The target is a DUF6894 domain-containing protein from Sphingomonas.

Target sequence: MQRYFFNVRDGASYLDAVGQEFASLADARAAAVRYAADVMRDETAALLSGEDWRVELVNEHGTIVFSIVVFTFAP

Starting nanobody, numbered sequentially along the chain: EVQLVESGGGLVQPGGSLRLSCAASGFRLLFFHMSWVRQAPGKGLEWIGRIILPFNREYNPSLKSLVTISRDNSKNTLYLQMNSLRAEDTATYYCARSDSYDYDDDEDNIAGFDYWGQGTTVTVSS

The predicted pose of the binder on its target:
Amino acid sequence: MQRYFFNVRDGASYLDAVGQEFASLADARAAAVRYAADVMRDETAALLSGEDWRVELVNEHGTIVFSIVVFTFAP
Amino acid sequence: EVQLVESGGGLVQPGGSLRLSCAASGFRLLFFHMSWVRQAPGKGLEWIGRIILPFNREYNPSLKSLVTISRDNSKNTLYLQMNSLRAEDTATYYCARSDSYDYDDDEDNIAGFDYWGQGTTVTVSS
């Protein structure tokens, strides 16, 4: 089991101070993908009107080991 | 400004069920760990459980079979479902937010609570 942290950046920073333990990095990455999906579904109007945003998966040593970055543009 | 407003308390018969709500404003529940805590008259605070980012839920082992925590992100509302209520469940129930900057030096991240609601009272009596 290793602890991972789920940060969100969208011009502001929402830092996960608690984290959650996962059996593997693969499980933590899957959770990060589902979290990003929830953000897109539930925060669409607020987040889509701002800057690019991302979910950062950080290990217990402070290293970003996975990121999901979402860009939007109006051509 | 951050606000948490609990509701849904009231008088309920033993064996009954009740769902409490915690309406959040000034922040998004989706980005924070959230807890339910209760205080029976004349007693100390008892932690009920929490929702941990991104999806996990943890419960006080003594209450685990009686309670369920959920949230509705579209309404920015946290819920506590209580079943099979007993007289000892009479208490004021609070929701609380974990500090977004609460950092634990020893990697055993224990979040403090930076915002609390005013509480909603549940009375279980026949």
């Amino acid at each position: 089991m290793q602890r991972y942290f789920f940060n969100v950046r969208d011009g502001a920073s929402y830092l996960d101070a608690v984290g959650q333990e996962f059996a593997s990095l693969a499980d933590a990455r899957a959770a990060a993908v589902r979290y990003a999906a929830d953000v897109m579904r539930d925060e669409t109007a607020a987040l889509l009107s701002g800057e690019d945003w991302r979910v950062e998966l950080v290990n217990e040593h402070g290293t970003i080991v996975f990121s999901i970055v979402v860009f939007t543009f109006a051509p | 400004e951050v606000q948490l407003v609990e509701s849904g308390g009231g008088l309920v018969q033993p064996g009954g069920s009740l769902r409490l709500s915690c309406a959040a404003s000034g922040f998004r529940l989706l980005f924070f760990h959230m807890s339910w805590v209760r205080q029976a008259p004349g007693k100390g605070l008892e932690w009920i459980g929490r929702i941990i980012l991104p999806f996990n839920r943890e419960y006080n082992p003594s209450l685990k079979s009686l309670v369920t925590i959920s949230r509705d992100n579209s309404k920015n509302t946290l819920y506590l479902q209580m079943n099979s209520l007993r007289a000892e469940d009479t208490a004021t129930y609070y929701c609380a937010r974990s500090d977004s900057y609460d950092y634990d030096d020893d990697e055993d991240n224990i979040a403090g609570f930076d915002y609390w609601g005013q509480g909603t009272t549940v009375t279980v009596s026949s």

All structures and effects on binding described here are computed, not measured.

The first design carries H33T/N56F/D102T/E107G. In the starting nanobody, His33 in CDR1 hydrogen-bonds to target Asp16 and touches Val18, while Asn56 in CDR2 rests against target Gln20. In CDR3, Asp102 grazes target Ala17 and Glu107 makes no lasting contact. Predicted affinity is higher, and all four replacements are kept. Thr33 loses the hydrogen bond but retains target Val18, Phe56 reaches target Phe22 as well as Gln20, and neither new CDR3 residue engages. The aromatic contact may help, as may shedding negative charge near an acidic target.

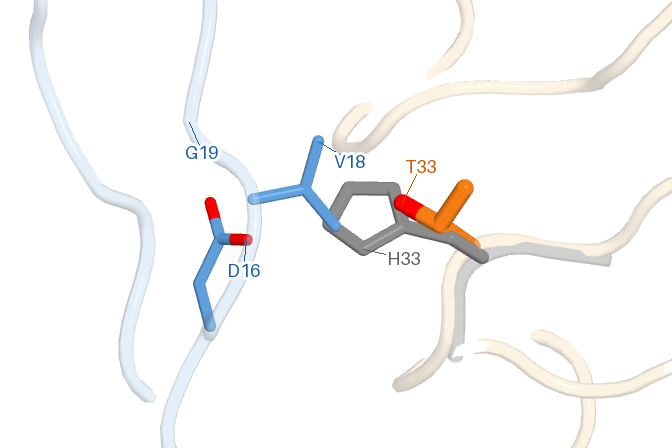
H33T beside target Asp16, Val18 and Gly19, with the old side chain gray, the new one orange and target residues blue. Each close-up shows one of several predicted models, with close polar atoms joined by dashes; the text follows the consensus of the predictions, so the two can differ.

L30I changes a CDR1 leucine that lies against target Tyr35, Asp38, Val39 and Glu43, with a backbone hydrogen bond to Tyr35. This single replacement is predicted to be beneficial and is carried forward. Ile30 keeps the same contacts, and binder Ile52 gains one with target Gln20. The β-branched side chain may fit this helix better or steady the loop.

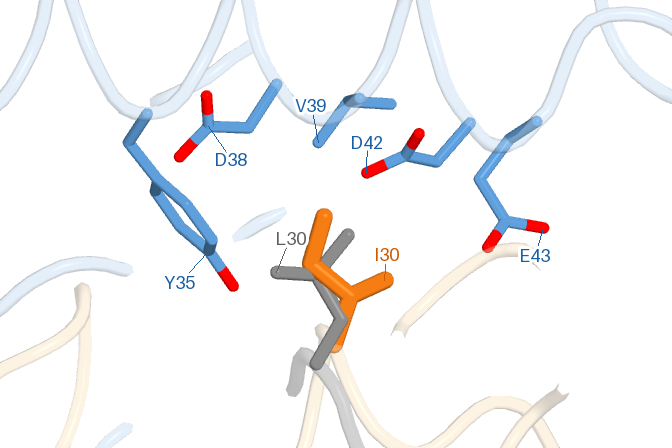
L30I with target Tyr35, Asp38, Val39 and Glu43.

Next comes R28M/F32M/F55Y/Y103L. Binder Arg28 forms a salt bridge with target Glu43, Phe32 meets target Tyr14, Phe55 lies on target Ala31 and Arg34, and Tyr103 skims target Ala17 and Val18. The design underperforms the best design so far in silico and is dropped. Met28 still touches Glu43 but cannot pair with its charge, Met32 and Leu103 lose contact, and Tyr55 keeps the same partners. Losing the salt bridge and the aromatic pairing with Tyr14 is a plausible cause.

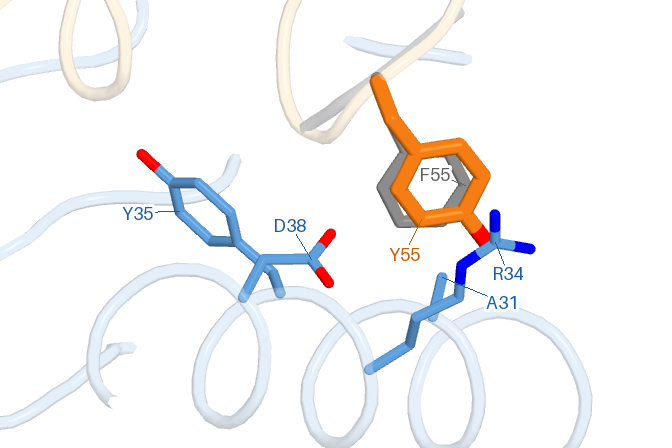
F55Y with target Ala31, Arg34, Tyr35 and Asp38.

R28W/F32W/S100T/Y103W revisits three of those positions and adds binder Ser100, which brushes target Leu15 and Ala17. Predicted affinity is far lower, so none of the replacements stays. The nanobody cannot be placed reliably on the target, leaving no new contacts to interpret. Three tryptophans may be too bulky, and the salt bridge is again impossible.

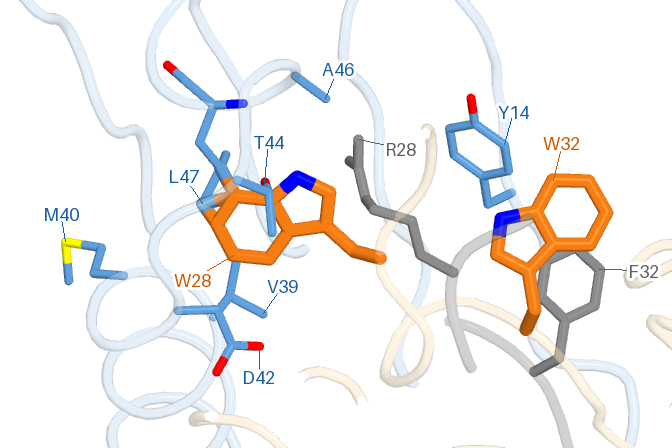
R28W/F32W with target residues including Tyr14, Val39 and Asp42.

I30L/L53I/S100F/Y103N alters the binder's Ile30 on the target helix, Leu53 against target Asp16, and the lightly engaged Ser100 and Tyr103. The modelled interface deteriorates, and the design is set aside. Leu30 and Ile53 keep their predecessors' contacts, Phe100 only grazes target Ala17 and Val18, and Asn103 loses touch. Undoing the favorable L30I probably explains part of the decline.

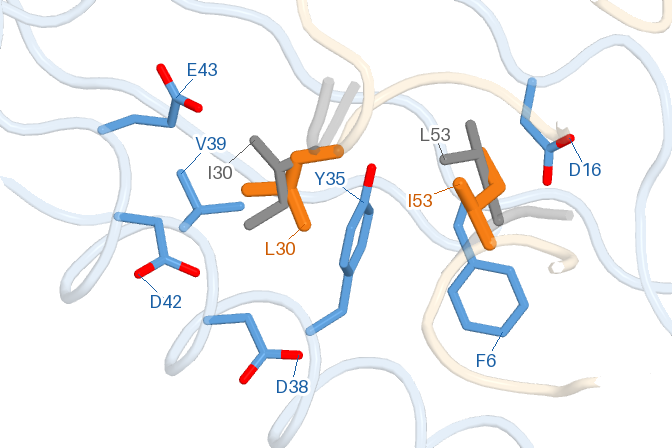
I30L/L53I with target residues including Asp16, Tyr35 and Val39.

In I30R/F32M/L53F, the outgoing residues contact the target's helix around Tyr35, its Tyr14 and its Asp16, respectively. The combination is predicted to be highly deleterious and is discarded. No dependable binding mode emerges. A long, charged arginine may suit the partly nonpolar patch at target Tyr35 and Val39 poorly despite the nearby acids, though either other replacement could be responsible.

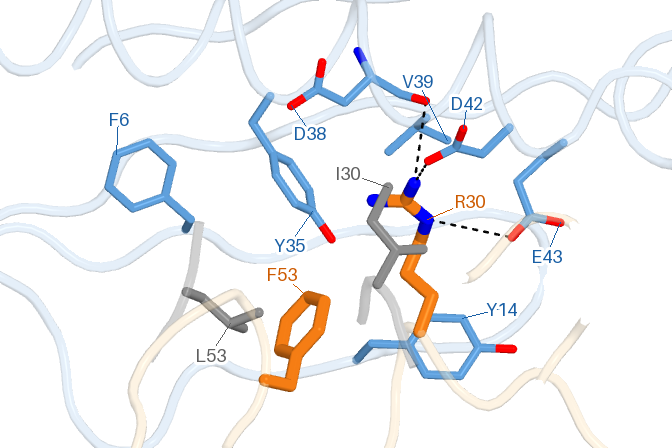
I30R/L53F with target residues including Phe6, Tyr35 and Val39.

F31D/F32Y/T33I/P54W spans CDR1 and CDR2. Binder Phe31 sits among target Val8, Tyr14 and Val39, Phe32 shares Tyr14, Thr33 lightly touches target Val18, and Pro54 rests on target Phe6 and Tyr35. This design underperforms badly in silico and is not kept. Its position on the target is uncertain, but a carboxylate in a hydrophobic site and a large indole in place of a compact proline are both likely liabilities.

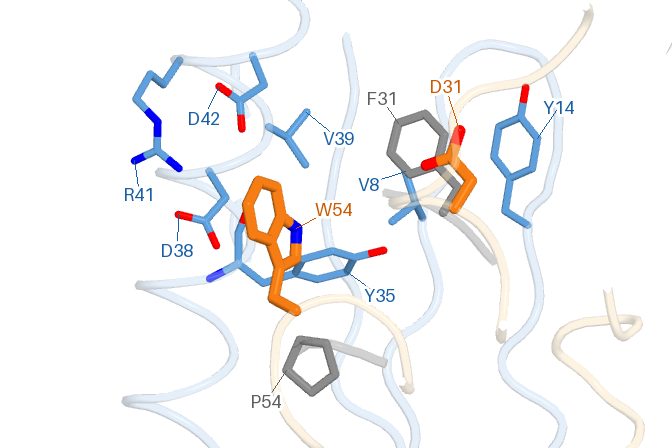
P54W/F31D laid onto the earlier design's pose, with target residues including Val8, Tyr14, Tyr35 and Val39.

R28N/R50Y/I52D replaces the binder's salt-bridging Arg28, along with Arg50, which skims target Val18, and Ile52, which lies against target Val18 and Gln20. Predicted affinity is much lower, and the best design so far stands. There is no trustworthy complex to inspect. Asn28 cannot form the salt bridge, and Asp52 may pay a penalty for placing a charge beside Val18.

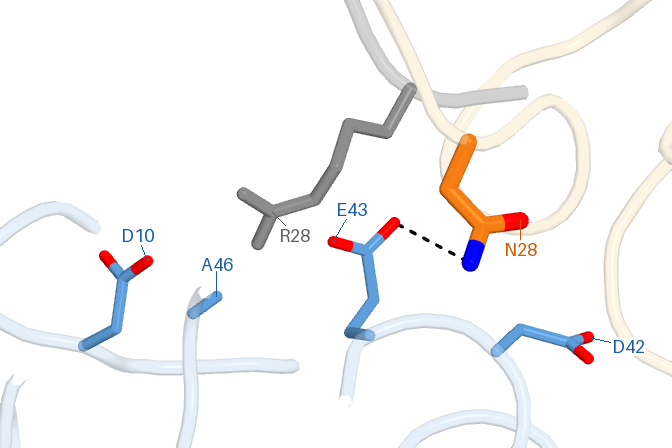
R28N with target Asp10, Asp42, Glu43 and Ala46.

With F56Y/S100R/T102S, the affected binder residues are Phe56, on target Gln20 and Phe22, and Ser100 and Thr102, both marginally touching target Ala17. The set is predicted to be harmful and is left behind. Tyr56 keeps both partners, Arg100 brushes target Ser13, Tyr14, Leu15 and Ala17, and Ser102 has no stable contact. These small differences do not clearly explain the loss.

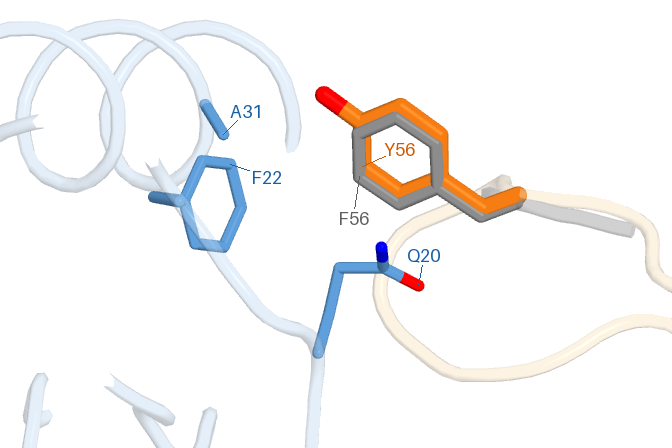
F56Y with target Gln20, Phe22 and Ala31.

I30F/I52L/L53I/Y101F touches all three binder loops: Ile30 on the target helix, Ile52 on target Val18 and Gln20, Leu53 on target Asp16, and Tyr101, which just reaches target Ala17. The combination is predicted to be roughly neutral and is not adopted. Phe30 adds target Asp42 but loses the backbone hydrogen bond, Leu52 loosens, and binder Phe32 leaves target Tyr14. Meanwhile Ile53 gains target Phe6 and Tyr35, and Phe101 meets target Arg3 and Val18 while forming a main-chain hydrogen bond with Ala17. Gains and losses appear to cancel.

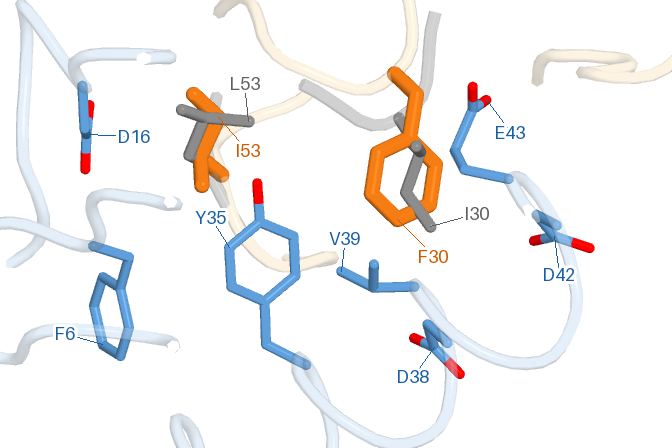
I30F/L53I with target residues including Phe6, Asp16, Tyr35 and Asp42.

R28L/F31W/L53I/F56L exchanges the binder's partners for target Glu43, for the Val8, Tyr14 and Val39 cluster, for Asp16, and for Gln20 and Phe22, in that order. It is predicted to be very harmful and goes no further. No reliable arrangement of the complex is found. Leu28 cannot supply the salt bridge, and Trp31 may be too large for the site that phenylalanine fills.

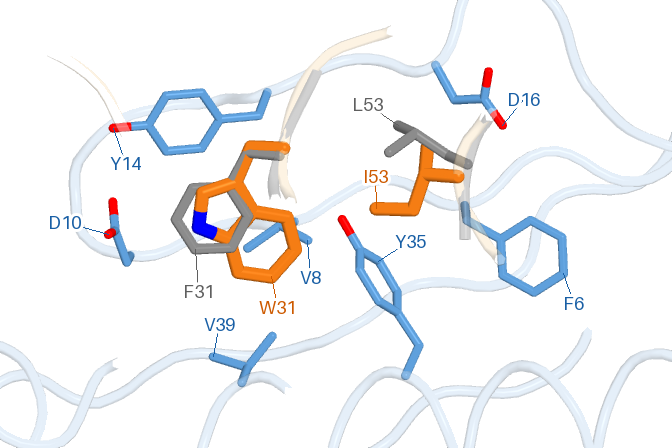
F31W/L53I laid onto the earlier design's pose, with target residues including Val8, Tyr14, Asp16 and Val39.

Before I52T/S98Q/S100G, binder Ile52 contacts target Val18 and Gln20, Ser98 has no steady partner, and Ser100 grazes target Leu15 and Ala17. The modelled interface improves, making this the best design so far. Thr52 hydrogen-bonds to target Gln20, as does binder Glu58, while Gln98 now covers target Val18 and Gly100 remains peripheral. The new polar bonds and the Gln98 contact may outweigh packing lost elsewhere, including that of binder Phe32 on target Tyr14.

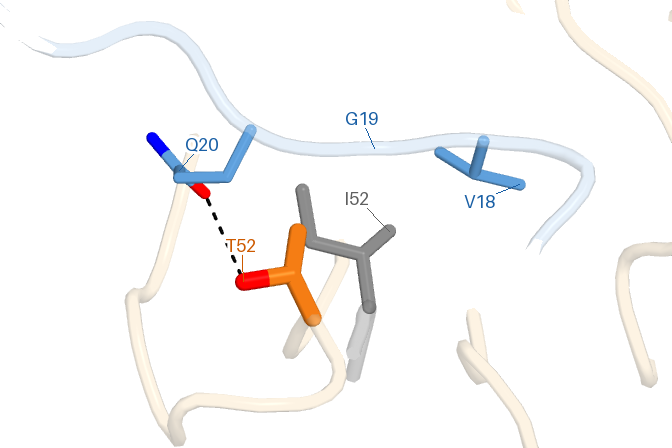
I52T with target Val18, Gly19 and Gln20.

L29I/T52V/F56K/D104S replaces that hydrogen-bonding Thr52, the Phe56 lying on target Gln20 and Phe22, and two binder residues without lasting contacts. It outperforms the best design so far in silico and takes its place. Val52 rests on target Val18, Lys56 retains only target Gln20, Ser104 skims target Ala17 and Val18, and Ile29 stays unengaged. The hydrogen bonds to Gln20 disappear, but binder Tyr103 gains one to target Arg3 and Phe32 regains target Tyr14. These contacts and a more positive binder may favor binding to this acidic target, though no replacement can be credited alone.

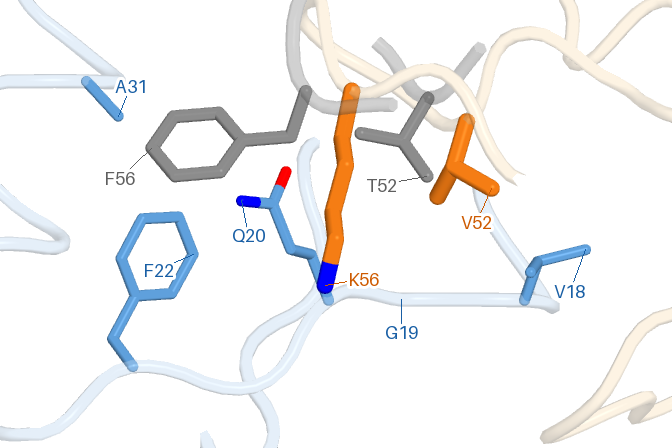
T52V/F56K with target residues including Val18, Gln20 and Phe22.

R28N/F32W/F55L/D105N involves binder Arg28 and Phe32, still paired with target Glu43 and Tyr14, plus Phe55, now on target Arg34, Tyr35 and Asp38, and Asp105, which brushes target Arg3. Predicted affinity is sharply lower, and the replacements are dropped. The complex is too uncertain to assign contacts. Loss of the salt bridge and a smaller side chain against the helix may both contribute.

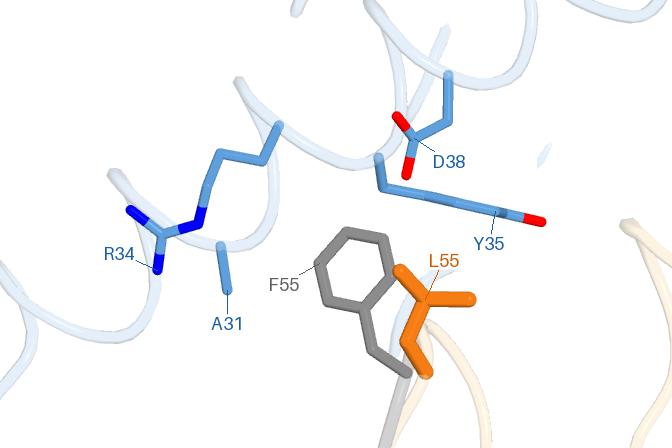
F55L with target Ala31, Arg34, Tyr35 and Asp38.

F31Y/V52T/L53I/Y103D changes binder Phe31 in its hydrophobic site, Val52 on target Val18, Leu53 on target Asp16, and Tyr103, hydrogen-bonded to target Arg3. The design underperforms in silico and is not retained. Tyr31 keeps its neighbors and adds a hydrogen bond to target Trp53, Thr52 bonds to target Gln20, and Ile53 adds target Tyr35, but Asp103 loses contact. Giving up Arg3, or burying a hydroxyl at binder position 31, may cost more than the new bonds return.

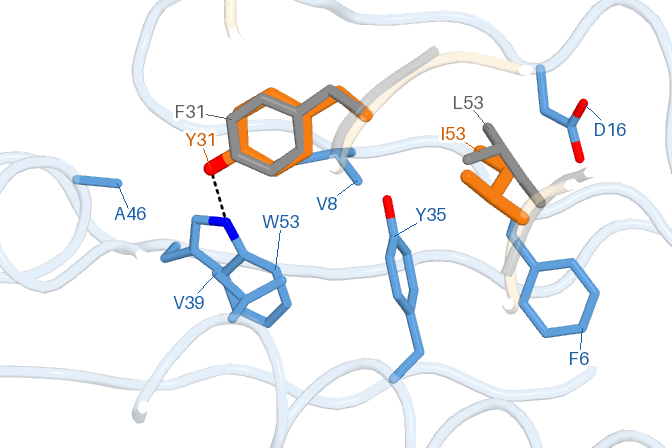
F31Y/L53I with target residues including Val8, Asp16, Tyr35 and Trp53.

P54I/Y101L/D105E replaces binder Pro54, seated on target Phe6 and Tyr35, and Tyr101 and Asp105, which lightly touch target Ala17 and Arg3, respectively. The modelled interface deteriorates greatly, so the best design so far is unchanged. Ile54 contacts target Tyr35 and Asp38 but not Phe6, and binder Phe55 leaves target Arg34 and picks up Phe6 and Gln20. Leu101 only grazes target Val18, and Glu105 is unengaged. The rearrangement suggests that proline holds CDR2 in a shape that fits the helix.

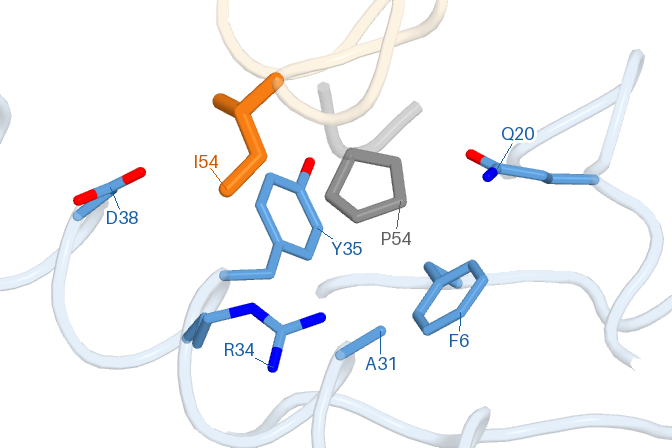
P54I with target residues including Phe6, Arg34, Tyr35 and Asp38.

The best design overall carries L29I/L30I/H33T/I52V/N56K/S98Q/S100G/D102T/D104S/E107G, and its predicted affinity is far higher than that of the starting nanobody.

Final sequence: EVQLVESGGGLVQPGGSLRLSCAASGFRIIFFTMSWVRQAPGKGLEWIGRIVLPFKREYNPSLKSLVTISRDNSKNTLYLQMNSLRAEDTATYYCARQDGYTYSDDGDNIAGFDYWGQGTTVTVSS

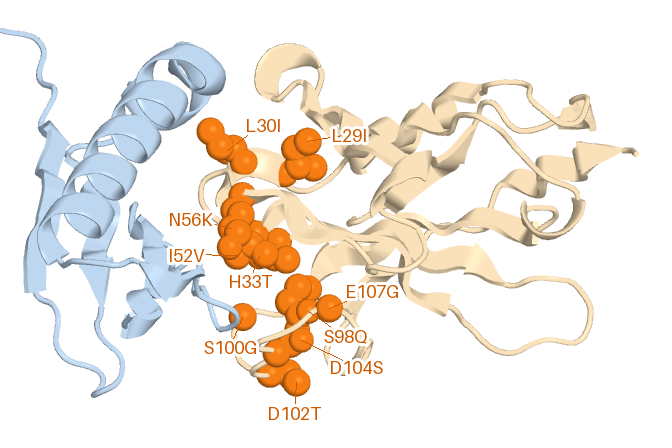
The whole final complex, with the target pale blue, the binder pale orange and side chains that differ from the start as orange spheres.

The predictions favor a binder that grips this target mainly through CDR1 and CDR2. In CDR1, that means a positive Arg28 for target Glu43, a β-branched Ile30 on the helix, and phenylalanines at 31 and 32 for the patch formed by target Val8, Tyr14 and Val39. In CDR2, it means a compact Pro54 on target Phe6 and Tyr35, followed by an aromatic Phe55 along the helix. Support comes from uncharged Thr33, Val52 and Gln98 around target Val18, and from hydrogen bonds linking Tyr103 to target Arg3 and framework Asn73 to target Asp42. Binder positions 52 and 56 are more flexible: improved designs carry threonine or valine at the former and phenylalanine or lysine at the latter.

The predictions disfavor designs that remove Arg28, Phe32, Pro54 or Tyr103, put a charge at 30, 31 or 52, or introduce tryptophan at the interface. Only the preference for isoleucine over leucine at 30 rests on an isolated replacement; the rest is inferred from replacements made together.